# Fitting a Nanobody to a Bacterial Glutaredoxin Domain

The site on this bacterial glutaredoxin domain-containing protein mixes exposed nonpolar side chains with histidines and open stretches of backbone. A binder must cover the greasy patches while giving the polar groups it buries hydrogen-bond partners to replace water.

Target sequence: MNIKIFTAPHCVYCRMTKRFLDMHKVRYEEINVMESKKGYEEMVKKSHQSGVPVVEVGEHIFVGFHTTELAKALGINRSLVEKIKAKIKRKHKD

Starting nanobody: QVQLVESGGGLVQAGDSLRLSCAASGLTSRINSVGWFRQAPGREREFVASISVSTGTTYGTDSVKGRFAISRDNAKNTMYLQMNSLKPEDTAVYYCAALVPQDGSWFRFYWGQGTQVTVSS

Predicted starting complex, target first:
Amino acid sequence: MNIKIFTAPHCVYCRMTKRFLDMHKVRYEEINVMESKKGYEEMVKKSHQSGVPVVEVGEHIFVGFHTTELAKALGINRSLVEKIKAKIKRKHKD
Amino acid sequence: QVQLVESGGGLVQAGDSLRLSCAASGLTSRINSVGWFRQAPGREREFVASISVSTGTTYGTDSVKGRFAISRDNAKNTMYLQMNSLKPEDTAVYYCAALVPQDGSWFRFYWGQGTQVTVSS
């Protein structure tokens, strides 16, 4: 299953999304849209908007930090996701 | 909405310094971070430097590290890019950008119209 995350600098939601994926040992390709015109254009085309983060899981596109929907697409236990989501938000608040 | 206006561009010689300004207006209290991007003729727009509004943390691309410094005056809603030791390769239209959170989950970009910087050898 091909998983991509489109990111940019200073994007706290991008870091939170990567941390969520990392904590669940999900492998993904990161595309920094500020270092890749092709990556930026791909993100806009697939998501129909120009903001970050964007996560592609197979044929599905998720815009923003939305761990519940992302976990469902990845087959991850939902109650564990809510515990991890809270931990991630607390860590990145500063 | 947020509006951004760049100024301070111009024609300079290699080795010179130049300071760009980006003045923000509108719903500026919502801005999370601001940054500079540049686009040379025939090339893709690339990230230069950015600063977090709340923390003052800065980031800069490797090609300008040690030469360019980004700063912000919160009272004036103005961001600055100090460009030192300019090279012909720095010739580009420089754009200011602001990142604004949307619905608590993602950031939207707002862009200025650009200011031209030309560095002659």
């Amino acid at each position: 299953m091909n998983i991509k995350i489109f990111t940019a600098p200073h994007c706290v939601y991008c870091r939170m999304t990567k941390r969520f994926l990392d904590m669940h040992k999900v492998r993904y390709e990161e595309i920094n849209v500020m270092e890749s015109k092709k990556g930026y254009e791909e993100m806009v085309k697939k998501s129909h908007q120009s903001g970050v983060p964007v996560v592609e899981v197979g044929e599905h596109i998720f815009v923003g930090f939305h761990t519940t929907e992302l976990a469902k697409a990845l087959g991850i236990n939902r109650s564990l996701v809510e515990k991890i989501k809270a931990k991630i938000k607390r860590k990145h608040k500063d | 909405q947020v509006q951004l206006v760049e100024s301070g561009g111009g024609l300079v010689q290699a080795g010179d310094s130049l300071r760009l300004s980006c003045a923000a207006s509108g719903l500026t209290s919502r801005i999370n971070s601001v940054g500079w991007f540049r686009q040379a003729p025939g090339r893709e727009r690339e990230f230069v430097a950015s600063i977090s509004v709340s923390t003052g943390t800065t980031y800069g691309t490797d090609s300008v590290k040690g030469r360019f410094a980004i700063s912000r005056d919160n009272a004036k809603n103005t961001m600055y890019l100090q460009m030192n030791s300019l090279k012909p390769e720095d010739t580009a239209v420089y754009y200011c950008a602001a990142l604004v959170p949307q619905d608590g989950s993602w950031f939207r970009f707002y862009w200025g119209q650009g200011t031209q910087v030309t560095v002659s050898s």

All structures here are computed, and every binding outcome is judged from those modelled interfaces rather than measured. Numbering runs sequentially along each chain, not by an antibody scheme. Residues belong to the binder unless labelled as the target's.

Initially, CDR1 and CDR2 meet target His10, framework Phe37 and Phe47 cover target Met34, and CDR3 makes backbone hydrogen bonds to target Tyr13, Val52 and Phe65. Each round modifies the reference, the best design so far.

## Round 1

For p.Thr57Leu, the predicted outcome is essentially unchanged affinity. Thr57 in CDR2 only grazes target His10, and the leucine variant cannot be placed reliably enough to compare contacts. The starting design remains the reference.

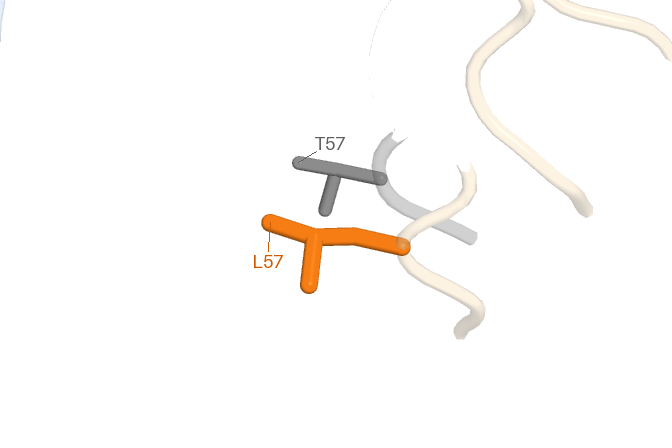
The p.Thr57Leu edit has no target residue near enough to draw; close-ups show old side chains gray, new ones orange and target residues blue. Here and below, any dashes link polar atoms that lie close in one sampled model; the text counts only contacts that most of the models share.

## Round 2

When it comes to p.Ser50Asn, p.Tyr59Asn and p.Gly104Ile, predicted binding gets worse. In the reference, CDR2's Ser50 hydrogen-bonds to target His10, Tyr59 packs against that ring, and the Gly104 backbone bonds to target Tyr13. The variant's position is uncertain, leaving the cause open, and it is dropped.

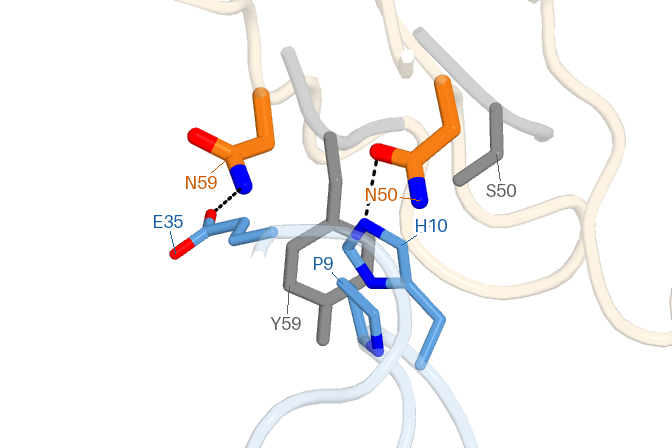
The p.Tyr59Asn and p.Ser50Asn edits, with target Pro9, His10 and Glu35.

## Round 3

The p.Ser105Arg variant's modelled affinity seems to match the reference's. Arginine keeps this CDR3 position's backbone pairing with target Phe65 and adds hydrogen bonds to target Phe65 and His66. The cost of immobilizing a long side chain may cancel these gains. Serine stays.

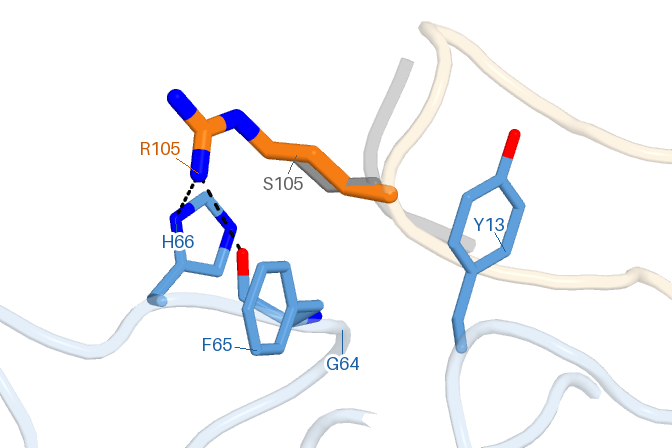
The p.Ser105Arg edit, with target Tyr13, Gly64, Phe65 and His66.

## Round 4

Consider p.Thr57Gly, p.Phe107Met and p.Phe109Leu, which together improve predicted binding. Gly57 makes no lasting contact. In CDR3, Met107 retains target Cys11, Tyr13 and the backbone bond to target Val52, but loses target Val12. Leu109 keeps target Met34 and trades target Val52 for Tyr40.

Leu99 now reaches target Ala8 and Cys11, and Trp111 reaches target Met34, suggesting nonpolar repacking. No single edit can take the credit; all three enter the reference.

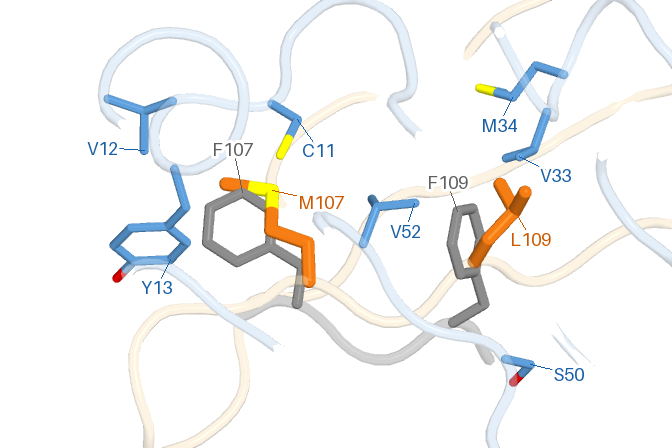
The p.Phe107Met and p.Phe109Leu edits, with target Cys11, Val12, Tyr13, Met34 and Val52.

## Round 5

Under p.Leu99Tyr, predicted affinity moves downward. Leucine in CDR3 touches target Ala8, His10 and Cys11, whereas tyrosine touches target Ala8, Met34 and Val52. Leu109 and Trp111 both lose target Met34, so the rigid ring may be displacing its neighbours. Leucine stays.

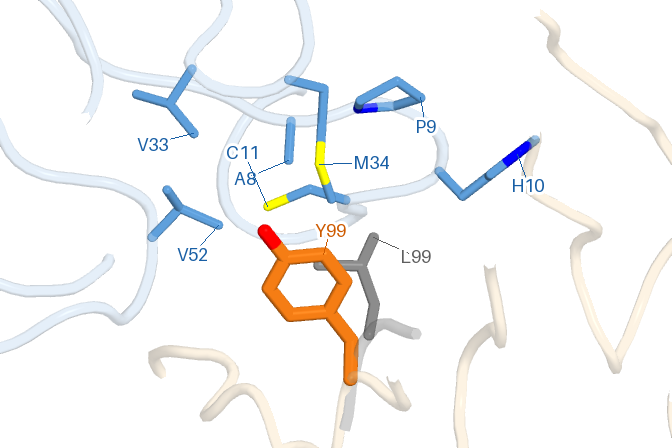
The p.Leu99Tyr edit, with target Ala8, His10, Cys11, Met34 and Val52.

## Round 6

When you put p.Ser50Thr into the binder, predicted affinity holds. The hydrogen bond to target His10 gives way to packing against the same residue, apparently an even trade for a similarly small side chain. The reference keeps serine.

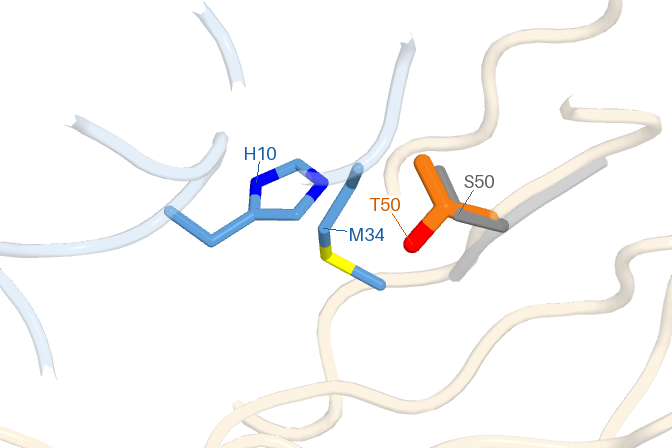
The p.Ser50Thr edit, with target His10 and Met34 and the old binder overlaid on the new pose.

## Round 7

For p.Trp106Tyr, p.Met107Phe and p.Leu109Phe, the prediction is a loss of affinity. Tyr106 adds target Val63 to its contact with target Gly51, Phe107 regains target Val12, and Phe109 adds target Val33 and Val52. Meanwhile Leu99 loses target Ala8 and Cys11, and Trp111 loses target Met34. These exchanges do not clearly explain the decline, and the set is discarded.

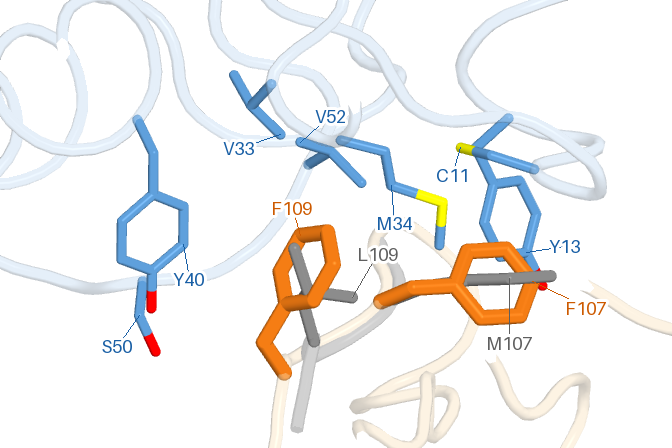
The p.Met107Phe and p.Leu109Phe edits, with target Cys11, Tyr13, Val33, Met34, Tyr40 and Val52.

## Round 8

With p.Met107Phe alone, modelled binding gets worse. Methionine lies against target Cys11 and Tyr13, and its flexibility may suit this version of CDR3, but the phenylalanine variant gives no dependable structure to check that against. The reference is unchanged.

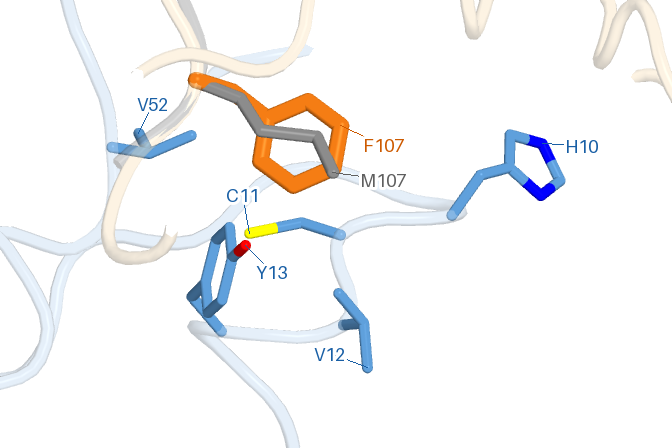
The p.Met107Phe edit, with target Cys11, Val12, Tyr13 and Val52.

## Round 9

The p.Gly104Phe variant's predicted affinity appears level with the reference's. Glycine's backbone bond, here to target His66, disappears, and the ring merely brushes target Tyr13. New hydrogen bonds from Asp103 to target Tyr13 and Ser105 to target His66 may compensate. Glycine is retained.

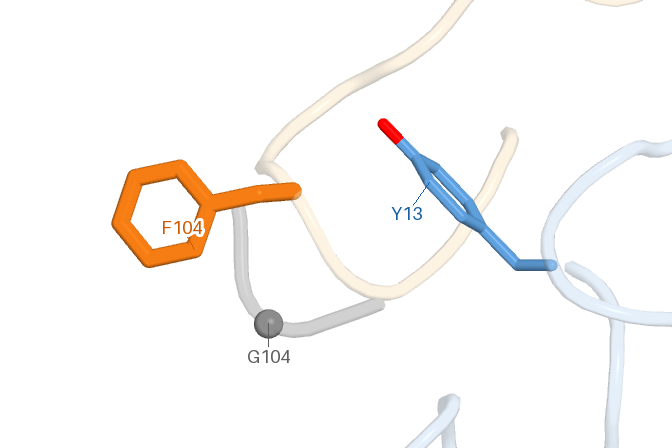
The p.Gly104Phe edit, with target Tyr13 and the old binder overlaid on the new pose.

## Round 10

Consider p.Leu109Ala, which greatly weakens predicted binding. Leucine covers target Met34 and Tyr40, and a lone methyl group probably leaves that nonpolar patch unfilled, although the variant's placement is uncertain. Alanine is rejected.

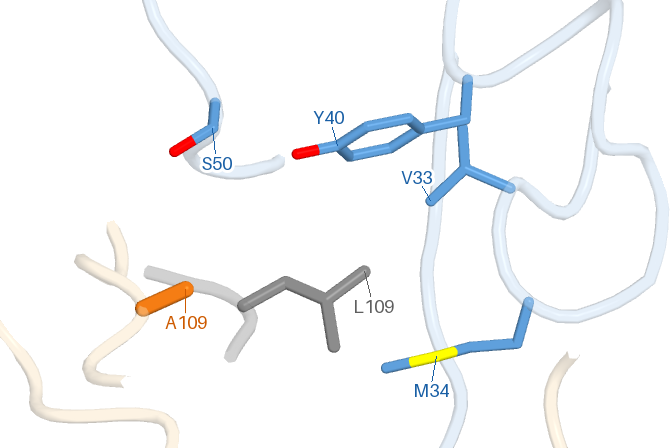
The p.Leu109Ala edit, with target Val33, Met34, Tyr40 and Ser50.

## Round 11

Under p.Leu99Ile, p.Gly104Asp and p.Leu109Met, expected affinity declines. Ile99 exchanges target Ala8, His10 and Cys11 for Met34, Asp104 loses the bond to target His66, and Met109 adds target Val33. Asn32 also loses its bond to the target His10 backbone. Lost hydrogen bonds may outweigh the added packing, and none of the edits is kept.

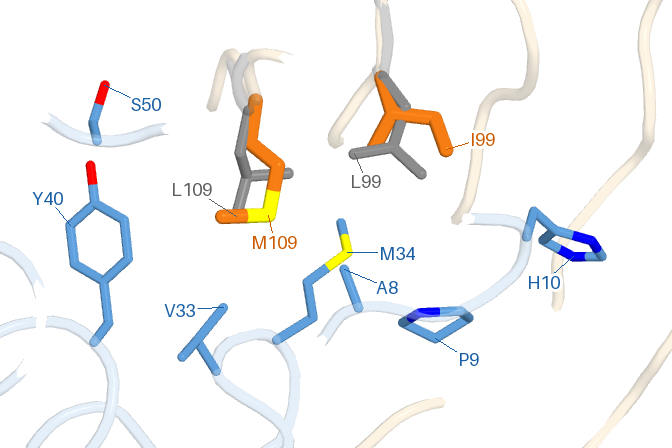
The p.Leu109Met and p.Leu99Ile edits, with target Ala8, His10, Val33, Met34 and Tyr40.

## Round 12

When you put p.Leu109Phe alone into the binder, predicted affinity rises. The ring keeps target Met34 and Tyr40 and extends to target Ala8, Val33 and Val52. Leu99 and Trp111 give up some packing, while Phe47 regains target Met34.

Against the results for alanine and leucine, this suggests that the hydrophobic patch rewards fuller coverage. It also shows how round 7's combination conceals a useful edit. Phe109 joins the reference.

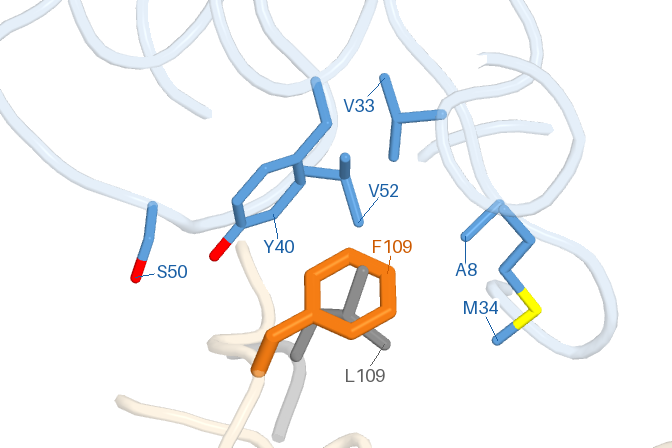
The p.Leu109Phe edit, with target Ala8, Val33, Met34, Tyr40 and Val52.

## Round 13

For p.Ser33Asn, p.Tyr59Ile and p.Ser105Lys, the predicted outcome is a large loss of affinity. Asn33 in CDR1 still touches target His10. Ile59 shifts from target Pro9 to His10 and, lacking a hydroxyl, cannot bond to target Glu35. Lys105 keeps the backbone pairing but loses serine's bond to target His66. These polar losses plausibly contribute, and the set is dropped.

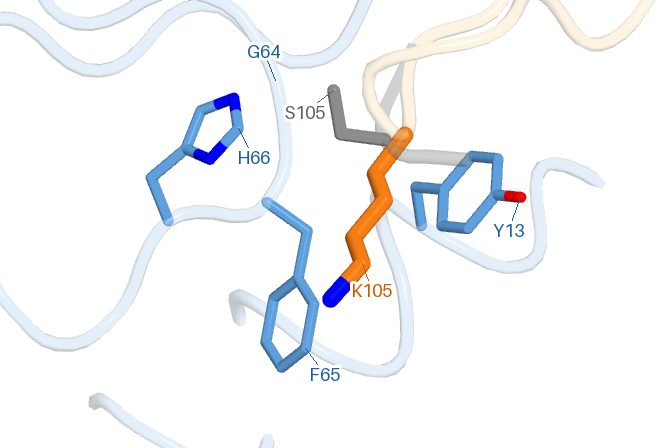
The p.Ser105Lys edit, with target Tyr13, Gly64, Phe65 and His66.

## Round 14

When it comes to p.Pro101Asp, p.Ser105Thr and p.Met107Phe, predicted binding gets far better. Proline has no stable contact, whereas Asp101 packs against target Tyr13 and hydrogen-bonds to it, a natural role for a carboxylate beside a phenol. Thr105 preserves the pairing with target Phe65 and packs against target His66 instead of bonding to it. Phe107 adds target Val12, and Phe109 gains a backbone bond to target Ser50.

Because p.Met107Phe lowers predicted affinity in round 8, its value may depend on its neighbours, or the other edits may carry it. All three enter the reference.

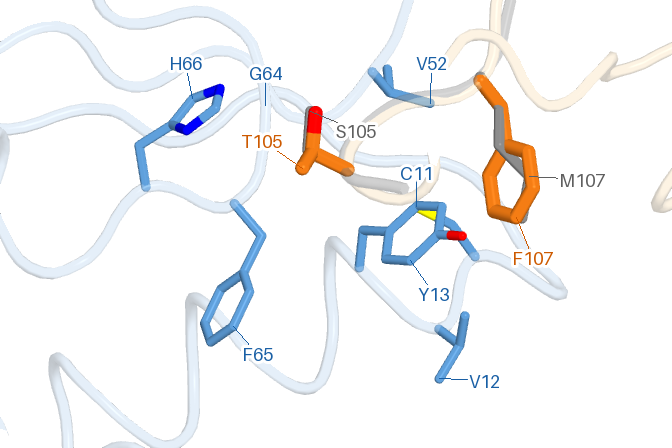
The p.Met107Phe and p.Ser105Thr edits, with target Val12, Tyr13, Val52, Phe65 and His66.

## Round 15

The CDR2 variant carrying p.Ser50Arg, p.Ile51Leu and p.Gly57Ser seems, by prediction, to bind far more weakly. Arg50 abandons target His10 for a salt bridge with target Glu35, while Tyr59 loses target Pro9 and Glu35. Positions 51 and 57 hardly engage the target either way. Arginine may simply displace an existing partner, and the reference stands.

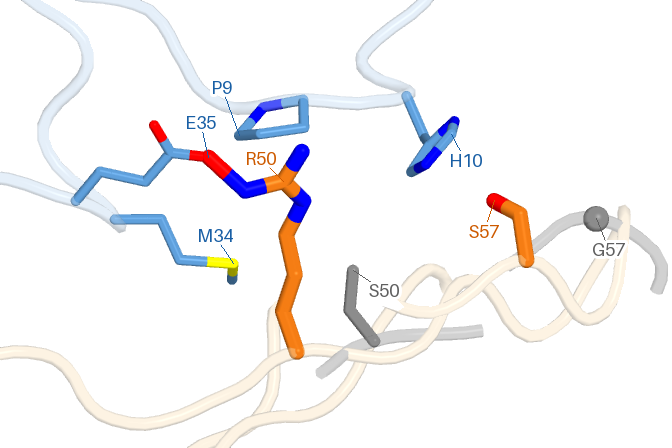
The p.Ser50Arg and p.Gly57Ser edits, with target Pro9, His10, Met34 and Glu35.

## Round 16

Consider p.Leu99Tyr, p.Gly104Pro and p.Thr105Tyr, which sharply worsen modelled binding. Tyr99 gains a bond to the target Pro9 backbone, but Pro104 loses glycine's bond to target Tyr13, and Tyr105 swaps target His66 for Tyr13. Phe109 loses target Val33 and Tyr40, suggesting that the bulkier, stiffer loop seats poorly. The edits are discarded.

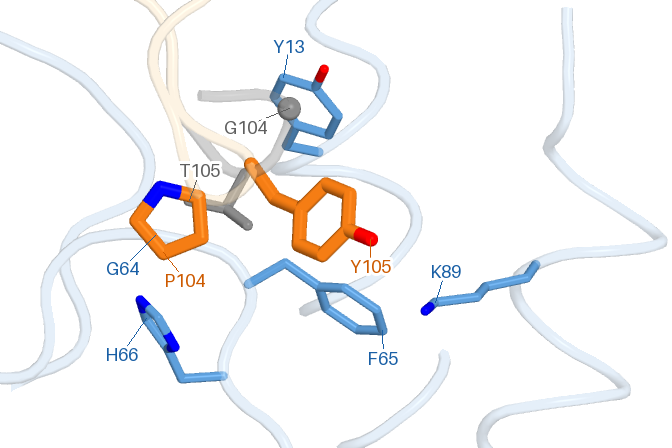
The p.Thr105Tyr and p.Gly104Pro edits, with target Tyr13, Gly64, Phe65 and His66.

## Round 17

Under p.Ser33Val, p.Ile51Arg and p.Leu99Lys, predicted affinity drops steeply. Ser33 and, marginally, Ile51 touch target His10, while Leu99 covers target Met34. Burying lysine's charge there could be costly, but no trustworthy arrangement emerges to confirm it. The reference is kept.

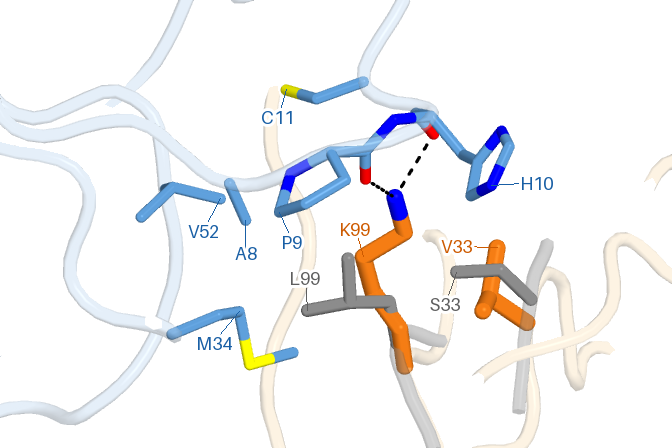
The p.Leu99Lys and p.Ser33Val edits, with target His10, Cys11, Met34 and Val52.

## Round 18

When you put p.Ser52Thr, p.Thr105Gln and p.Phe107His into the binder, predicted affinity falls a long way. Thr52 in CDR2 loses target His10, Gln105 stops packing against target Phe65, and the more polar His107 loses target Val12. Both edited CDR3 positions keep their backbone bonds, which points to poorer side-chain fit. The set is rejected.

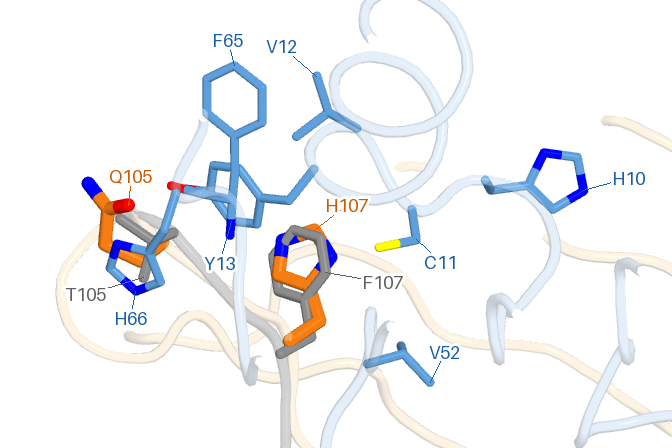
The p.Phe107His and p.Thr105Gln edits, with target Cys11, Val12, Tyr13, Phe65 and His66.

## The final design

The round 14 design is best overall, with a confidently modelled interface and far stronger predicted binding than the start. With both phenylalanines restored, its net edits are p.Thr57Gly, p.Pro101Asp and p.Ser105Thr.

Final sequence: QVQLVESGGGLVQAGDSLRLSCAASGLTSRINSVGWFRQAPGREREFVASISVSTGGTYGTDSVKGRFAISRDNAKNTMYLQMNSLKPEDTAVYYCAALVDQDGTWFRFYWGQGTQVTVSS

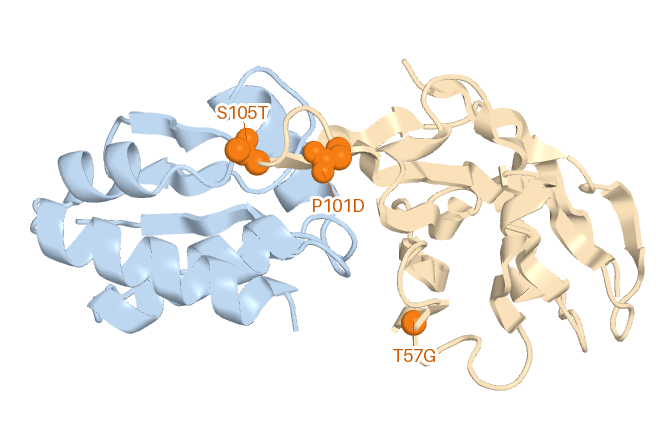
The final complex, with the target pale blue, the binder pale orange and side chains that differ from the start as orange spheres.

## What this target wants

The predictions favor a CDR3 that pairs its backbone with the target's at binder positions 105, 107 and 109 and covers the surrounding nonpolar surface. The clearest preference is a large hydrophobe at 109, ideally phenylalanine, over target Val33, Met34 and Tyr40. Leu99, Phe37 and Phe47 also enclose target Met34, and Trp106 covers target Gly51, Val63 and Gly64. Position 107 suits methionine or phenylalanine, depending on context. Asp101 against target Tyr13 and Thr105 beside target Phe65 are favored as part of a combination.

Around target His10, the models favor small polar residues at 33, 50 and 52, with Tyr59 bonding to target Glu35. They argue against alanine at 109 and tyrosine at 99 and, less certainly, against charge at 99, arginine at 50, proline at 104 and histidine at 107. An added hydrogen bond or salt bridge does not by itself improve predicted affinity, so each must be weighed against the contacts it displaces.